# Shaping an antibody against a Xanthomonas TIR domain

The target is a TIR domain-containing protein from Xanthomonas, possibly just one domain of it. The site centers on a helix and the loops around it.

Target sequence: MTKKRAFISFDYHHDEGAKTMLAGQAKLPDSPFDFKDNSVDEHLTGDWQEKVKRRMDNVDVVIVLCGQHTHTAMGVAAELRIAKEKNKPYFLLAAYSDKTCTKPTSASETDKLYNWTWDNLKILIGGGR

The binder is an antibody Fv with a heavy chain (HC) and a light chain (LC), each numbered sequentially.

Starting sequences: VH: DVQLVESGGGLVQPGGSRKLSCAASGFTFSSYYMHWVRQAPEKGLEWVAYIDPGSNMKYYADTVKGRFTISRDNPKNTLFLQMTSLRSEDTAMYYCARAEFGEKGSVLHMDVWGAGTTVTVSS VL: DIQLTQSPASLAVSLGQRVTISCRASESVTLERSKFLQWYQQKPGQPPKLLIYAASKLQSGVPARFSGSGSGTDFSLNIHPVEEDDIAMYFCQQTFIPLATFGGGTKLEIK

Computed backbone of the complex, before any changes:
Amino acid sequence: MTKKRAFISFDYHHDEGAKTMLAGQAKLPDSPFDFKDNSVDEHLTGDWQEKVKRRMDNVDVVIVLCGQHTHTAMGVAAELRIAKEKNKPYFLLAAYSDKTCTKPTSASETDKLYNWTWDNLKILIGGGR
Amino acid sequence: DVQLVESGGGLVQPGGSRKLSCAASGFTFSSYYMHWVRQAPEKGLEWVAYIDPGSNMKYYADTVKGRFTISRDNPKNTLFLQMTSLRSEDTAMYYCARAEFGEKGSVLHMDVWGAGTTVTVSS
Amino acid sequence: DIQLTQSPASLAVSLGQRVTISCRASESVTLERSKFLQWYQQKPGQPPKLLIYAASKLQSGVPARFSGSGSGTDFSLNIHPVEEDDIAMYFCQQTFIPLATFGGGTKLEIK
């Protein structure tokens, strides 16, 4: 199975630990994805947005890692909006199994927040929804 | 006070099975990653397995994969290690350990350990 | 898997001296500025105790004479001044890859 190249969108100020764990999982031999790129610090200039668009051209899927404060993370909201504009496959993944996780403001009501399990990662990376 | 207490060790024959328990107290058990780590007599530490708070992610060392199963019962504050097809090289002191995750600088470091329980695999 | 090589395997020093224990990883355990390298102390007959996490962060309750440094593949634990209470095994550990691994250990004795 060819690994999918992933962009990890995450709340830089609160969820770096979770992003790092997910990036480490990409290195496992049976991982369905390769870690390719991730969120930059929030920077709402046009230059920043063009950098994100270019980074997304080099990935097959966007993983939106949702923590407790993701509904306030303007960078994540912008990254998801860009992924939608570029018609990139994406999914929302709950960063914590024991905490209430929130969606970015650019998520629609129909965007599901999936539990972070190995089975879900394999299905979601493969395009299942 | 934060405490981890392992139990269920003892003498077992090769090919046998044993289930270890780790009772946790003094902290919110359901919020922590948990590990099993073992140490053979006169040897170093070998990581065995870990499990996330919700039992969504479980990982095993290659030496035990397929033979050992990590699980937890959060309402009972208890971590388990089900061991099957035991071999002489599984003889060790087995520790459970609590791990930090999620906060800045929290990278699954094992900040609280139990005293351990010994498993001896001998014919 | 990431292999961790500790050196020396053992050493004996006088009270008050400086000890440096090395840990080398087969692959980088650093992502940007985050370092996934811990140090544990294990006294005879006791379980391991966390000393240092994230390469250089001192665990609560650990004396300031312990310090850690390094990045990438090369890390060190420093003990100065060495006290009698420091007689123990010392282990490094990586947690960058979910398959956590420990170094082989370093035995510290006092002359």

All structures and binding effects here come from computed models, not from measurements. Each step mutates the parent sequence, meaning the best design so far.

## Around target Lys27 and Met21

LC Ile97, in CDR-L3, rests against target Lys27. Is LC I97L worth synthesizing for tighter binding?

No, it is predicted to bind far worse, so isoleucine stays. The variant cannot be placed reliably on the target. Since both side chains are hydrophobic and equal in size, their branching may be what matters.

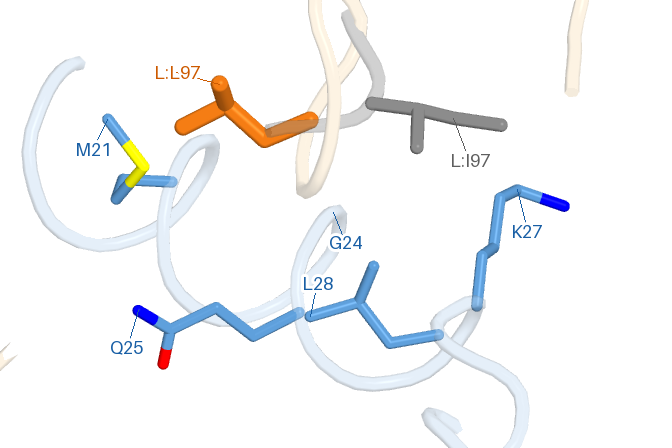
LC I97L is overlaid on the parent's pose near target Lys27 and Leu28, with the old side chain gray, the new one orange and target residues blue. Only one of the repeated predictions is pictured each time, with dashes for its possible hydrogen bonds; the description keeps to bonds found in a majority of the models.

HC Ser30 grazes target Asp98, HC Tyr50 grazes target Met21, and LC Arg33 has no steady partner. Does HC S30T + HC Y50W + LC R33Y help or harm binding?

It helps in the prediction, and all three mutations carry forward. HC Trp50 now packs against target Met21, while HC Thr30 and LC Tyr33 only brush target Asp98 and Tyr12, respectively. LC Glu32 no longer sits near the like charge of target Glu16, though HC Met57 loses target Thr117 and Trp118. A broader ring against methionine and less repulsion could both contribute, but no single mutation can be credited.

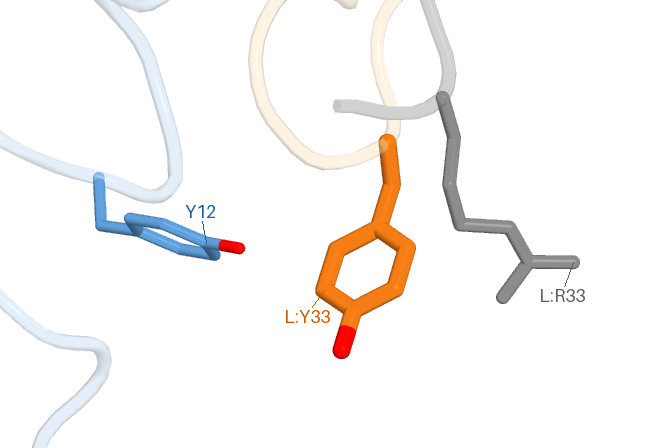
LC R33Y is shown with target Tyr12.

HC Tyr33, in CDR-H1, touches target Met21 in the starting design but has no steady contact in the current parent. Does HC Y33F weaken the interaction?

Yes, the predicted interaction is much weaker, and tyrosine is kept. Removing just the hydroxyl leaves no dependable model of the complex, a result the contacts do not explain.

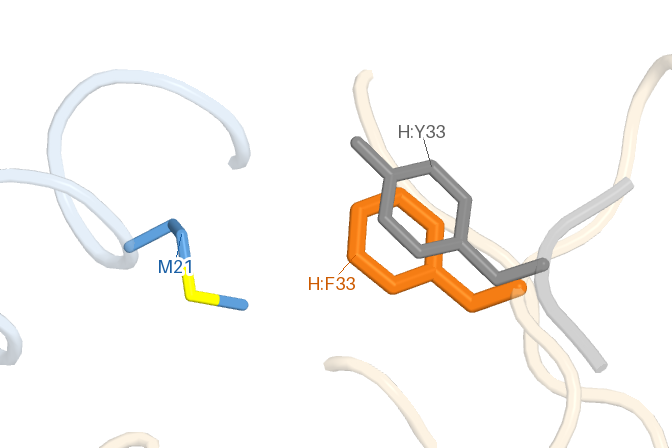
HC Y33F is shown with target Met21.

## Beside target Thr20 and Thr117

LC Phe36, in CDR-L1, lies against Thr20 on the target helix. After LC F36D, how does the binder compare with the parent sequence?

It is expected to bind far worse and is dropped. No trustworthy binding arrangement emerges. One possible cause is the new negative charge, which is costly to shield from water at an interface.

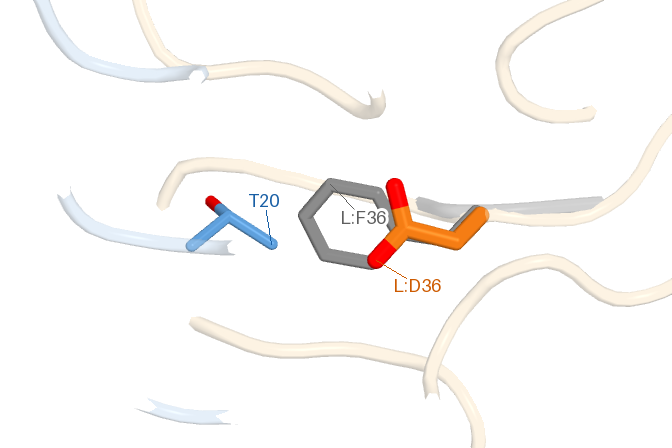
LC F36D is overlaid on the parent's pose beside target Thr20.

HC Asn56, in CDR-H2, packs against target Thr117. Is HC N56S worth making?

No, predicted binding falls sharply, so asparagine remains. Serine only skims target Ser97, Trp116 and Thr117. It is still polar, but probably too short to fill the same space.

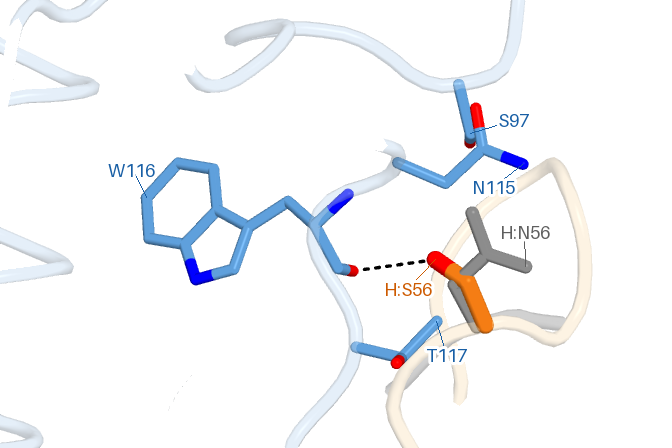
HC N56S is shown with target Ser97, Asn115, Trp116 and Thr117.

LC Phe36 still leans on target Thr20. Does LC F36A help or harm?

It helps modelled binding and joins the parent sequence. Alanine makes no steady contact itself, but LC Ser34 gains a hydrogen bond to target Thr20, and LC Tyr33 settles against target Tyr12. Removing the ring may let these neighbors approach. That suggests aspartate's problem lies in its own chemistry, since the ring is dispensable.

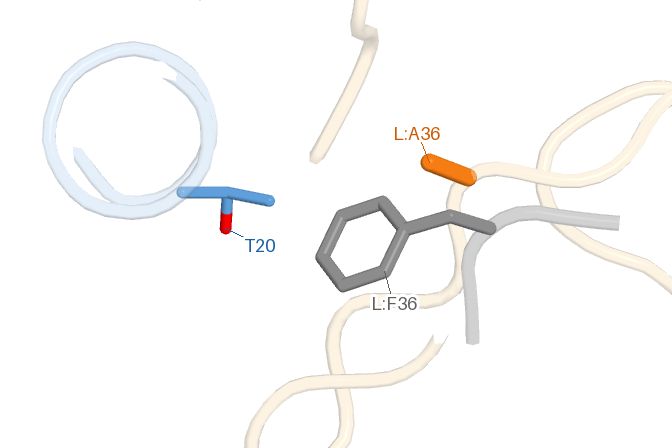
LC F36A is shown with target Thr20.

## CDR-H3 and the surrounding loops

HC Gly102, in CDR-H3, shares a backbone-to-backbone hydrogen bond with target Gly17. How does HC G102T compare with the parent sequence?

Its computed binding is far worse, and glycine stays. The variant has no reliable placement. Where two backbones meet so closely, a side chain may crowd the contact or restrict the loop's shape.

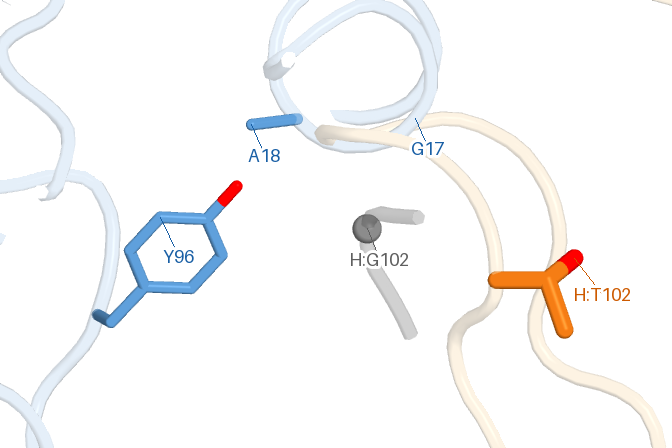
HC G102T is overlaid on the parent's pose near target Gly17, Ala18 and Tyr96.

HC Tyr59, in CDR-H2, hydrogen-bonds to target Gln25 and touches target Leu28. LC Phe96, in CDR-L3, covers target Thr20, Gly24 and Lys27, while HC Gly102 holds target Gly17. Does HC Y59L + HC G102W + LC F96N weaken the interaction?

Yes, severely in the prediction, so none is kept. No convincing complex emerges. A lost hydroxyl, added bulk near the helix or a lost aromatic surface could each be responsible.

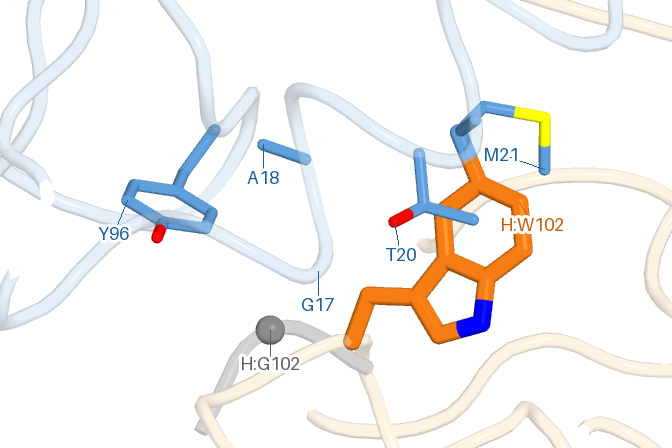
HC G102W is shown with target Gly17, Ala18, Thr20, Met21 and Tyr96.

LC Glu32, in CDR-L1, hydrogen-bonds to target Asn38, and HC Tyr59 and LC Phe96 have the contacts just described. Is HC Y59V + LC E32Y + LC F96Y worth synthesizing?

No, it is expected to bind far worse and is set aside. Its position on the target is uncertain. As in the previous step, HC Tyr59 is removed, making its hydrogen bond a suspect, but the accompanying mutations prevent a firm conclusion.

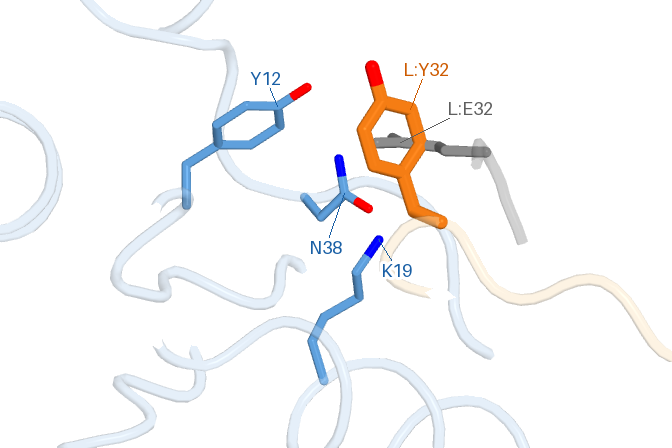
LC E32Y is overlaid on the parent's pose near target Tyr12, Lys19 and Asn38.

HC Phe101, in CDR-H3, nestles among target Gly17, Ala18, Met21, Tyr96 and Trp116. Does HC F101W help or harm?

It harms predicted binding, so phenylalanine stays. Tryptophan keeps target Gly17, Ala18 and Tyr96 but loses Met21 and Trp116. The larger ring probably cannot seat as well in this hydrophobic pocket.

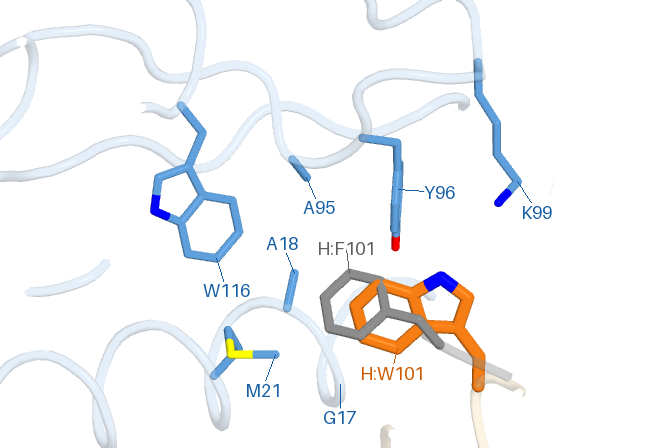
HC F101W is shown with target Gly17, Ala18, Met21, Tyr96 and Trp116.

Next door, HC Gly102 retains its backbone bond to target Gly17. Following HC G102S, how does the binder compare with its parent?

It binds worse in the model and is not kept. Serine merely brushes target Gly17, without the hydrogen bond. HC Phe101 also loses target Trp116, and LC Phe96 loses target Gly24. Even a small side chain seems to disturb the fit along the helix, though less drastically than threonine.

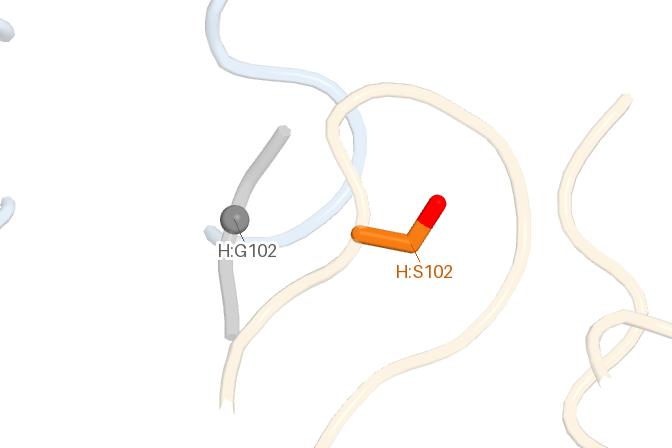
HC G102S is shown with the parent binder overlaid on the variant's pose.

HC Met57, in CDR-H2, touches both target Met21 and Trp116. Does HC M57I weaken the interaction?

Yes, the computed loss is large, and methionine remains. Isoleucine keeps target Trp116 but loses Met21. Spanning both probably takes methionine's longer, flexible, unbranched side chain.

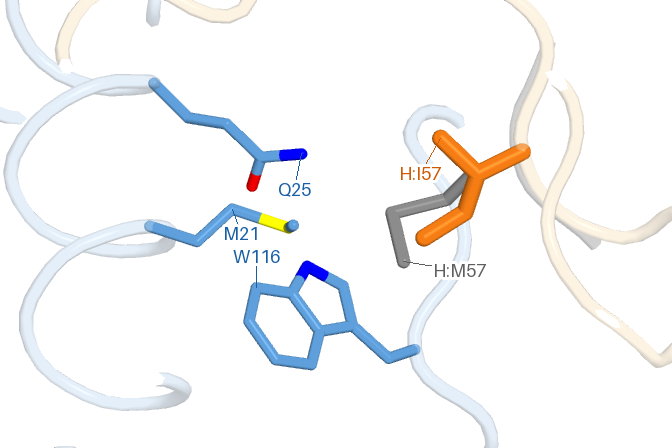
HC M57I is shown with target Met21, Gln25 and Trp116.

HC Phe101 fills its pocket beside target Met21, LC Tyr33 lies against target Tyr12 and Glu16, and LC Ile97 meets target Lys27. Is HC F101N + LC Y33S + LC I97L worth making?

No, predicted binding is far worse, and the parent sequence stands. The complex cannot be modelled with confidence. LC I97L is already very damaging alone, so the cost of losing the two rings, though plausible, cannot be read from this step.

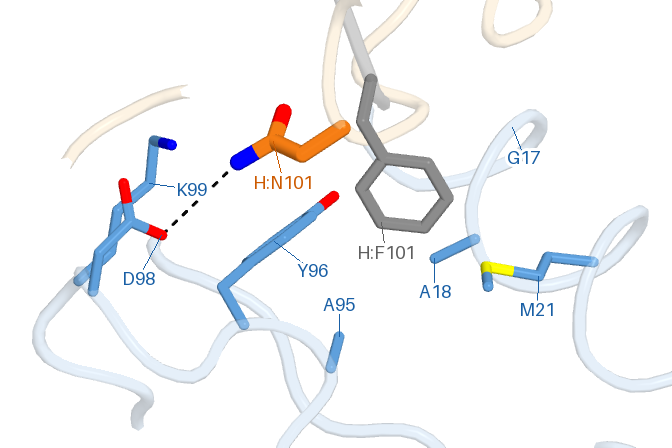
HC F101N is shown with target Gly17, Ala18, Met21 and Tyr96.

## Along CDR-L1

LC Leu31 touches Lys19 on the target helix and Phe35 on a target strand. Does LC L31F help or harm?

It helps predicted binding and is carried forward. Phenylalanine keeps both partners, adds target Ala23, Lys36 and Asp37, and hydrogen-bonds through its backbone to target Lys19. LC Glu32 gains a backbone hydrogen bond to target Asp37, although their negative charges are now close. HC Tyr33 regains target Met21, while LC Tyr33 loses target Tyr12 and LC Leu99 loses target Leu28. The broad ring probably fills the space between helix and loop well enough to outweigh these costs.

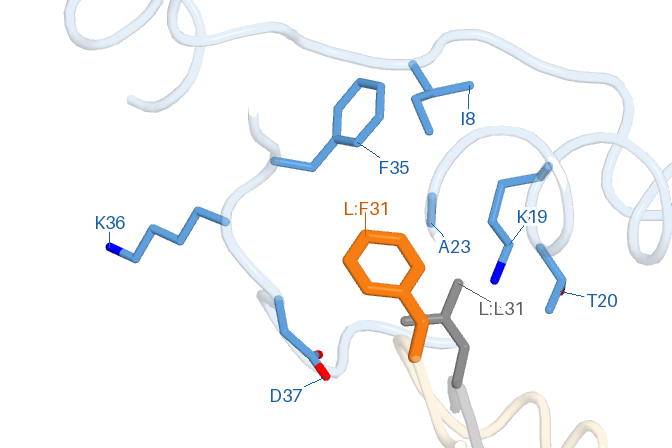
LC L31F is shown with target Lys19, Ala23, Phe35, Lys36 and Asp37.

LC Glu32 now lies along target Asp37, Asn38 and Ser39. It hydrogen-bonds to the backbone of target Asn38 and, through its own backbone, to the like-charged Asp37. How does LC E32H compare with the parent sequence?

It is predicted to bind far worse, so glutamate stays. No reliable pose is found. Glutamate's reach and hydrogen bonding may be worth more than any relief from charge repulsion.

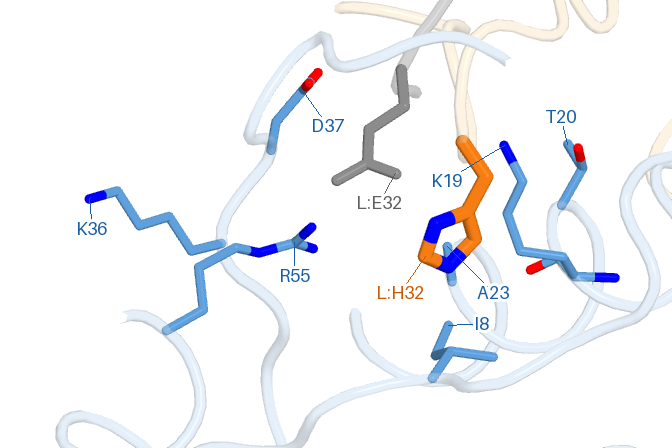
LC E32H is overlaid on the parent's pose near target Lys19, Lys36, Asp37 and Arg55.

## The whole interface

The best design carries HC S30T + HC Y50W + LC L31F + LC R33Y + LC F36A. Its interface is modelled confidently, and it is predicted to bind far better than the start.

Final sequences: VH: DVQLVESGGGLVQPGGSRKLSCAASGFTFTSYYMHWVRQAPEKGLEWVAWIDPGSNMKYYADTVKGRFTISRDNPKNTLFLQMTSLRSEDTAMYYCARAEFGEKGSVLHMDVWGAGTTVTVSS VL: DIQLTQSPASLAVSLGQRVTISCRASESVTFEYSKALQWYQQKPGQPPKLLIYAASKLQSGVPARFSGSGSGTDFSLNIHPVEEDDIAMYFCQQTFIPLATFGGGTKLEIK

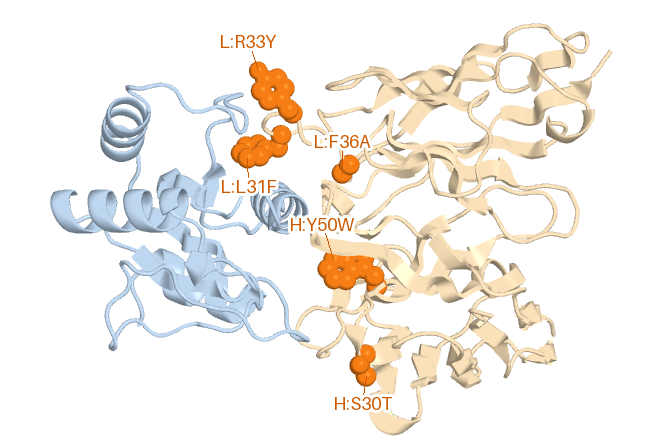
The final complex shows the target in pale blue and the binder in pale orange, with side chains that differ from the start as orange spheres.

The predictions favor well-fitted hydrophobic side chains around target Met21: phenylalanine at HC 101, flexible methionine at HC 57 and possibly tryptophan at HC 50, which is never tested alone. They favor glycine at HC 102 for the backbone bond to target Gly17, asparagine at HC 56 against target Thr117, and tyrosine at HC 33. Farther along the helix, LC Ile97 suits target Lys27. HC Tyr59 and LC Phe96 also look worth keeping, though that evidence comes from combined mutations.

In CDR-L1, the models prefer phenylalanine at LC 31, glutamate at LC 32 along the target loop, and a small, neutral alanine at LC 36, which appears to let LC Ser34 reach the helix.

They disfavor a side chain at HC 102, a negative charge at LC 36 and a larger ring at HC 101. Nor is a conservative swap necessarily safe: LC I97L, HC Y33F, HC N56S and HC M57I each bring a large predicted loss.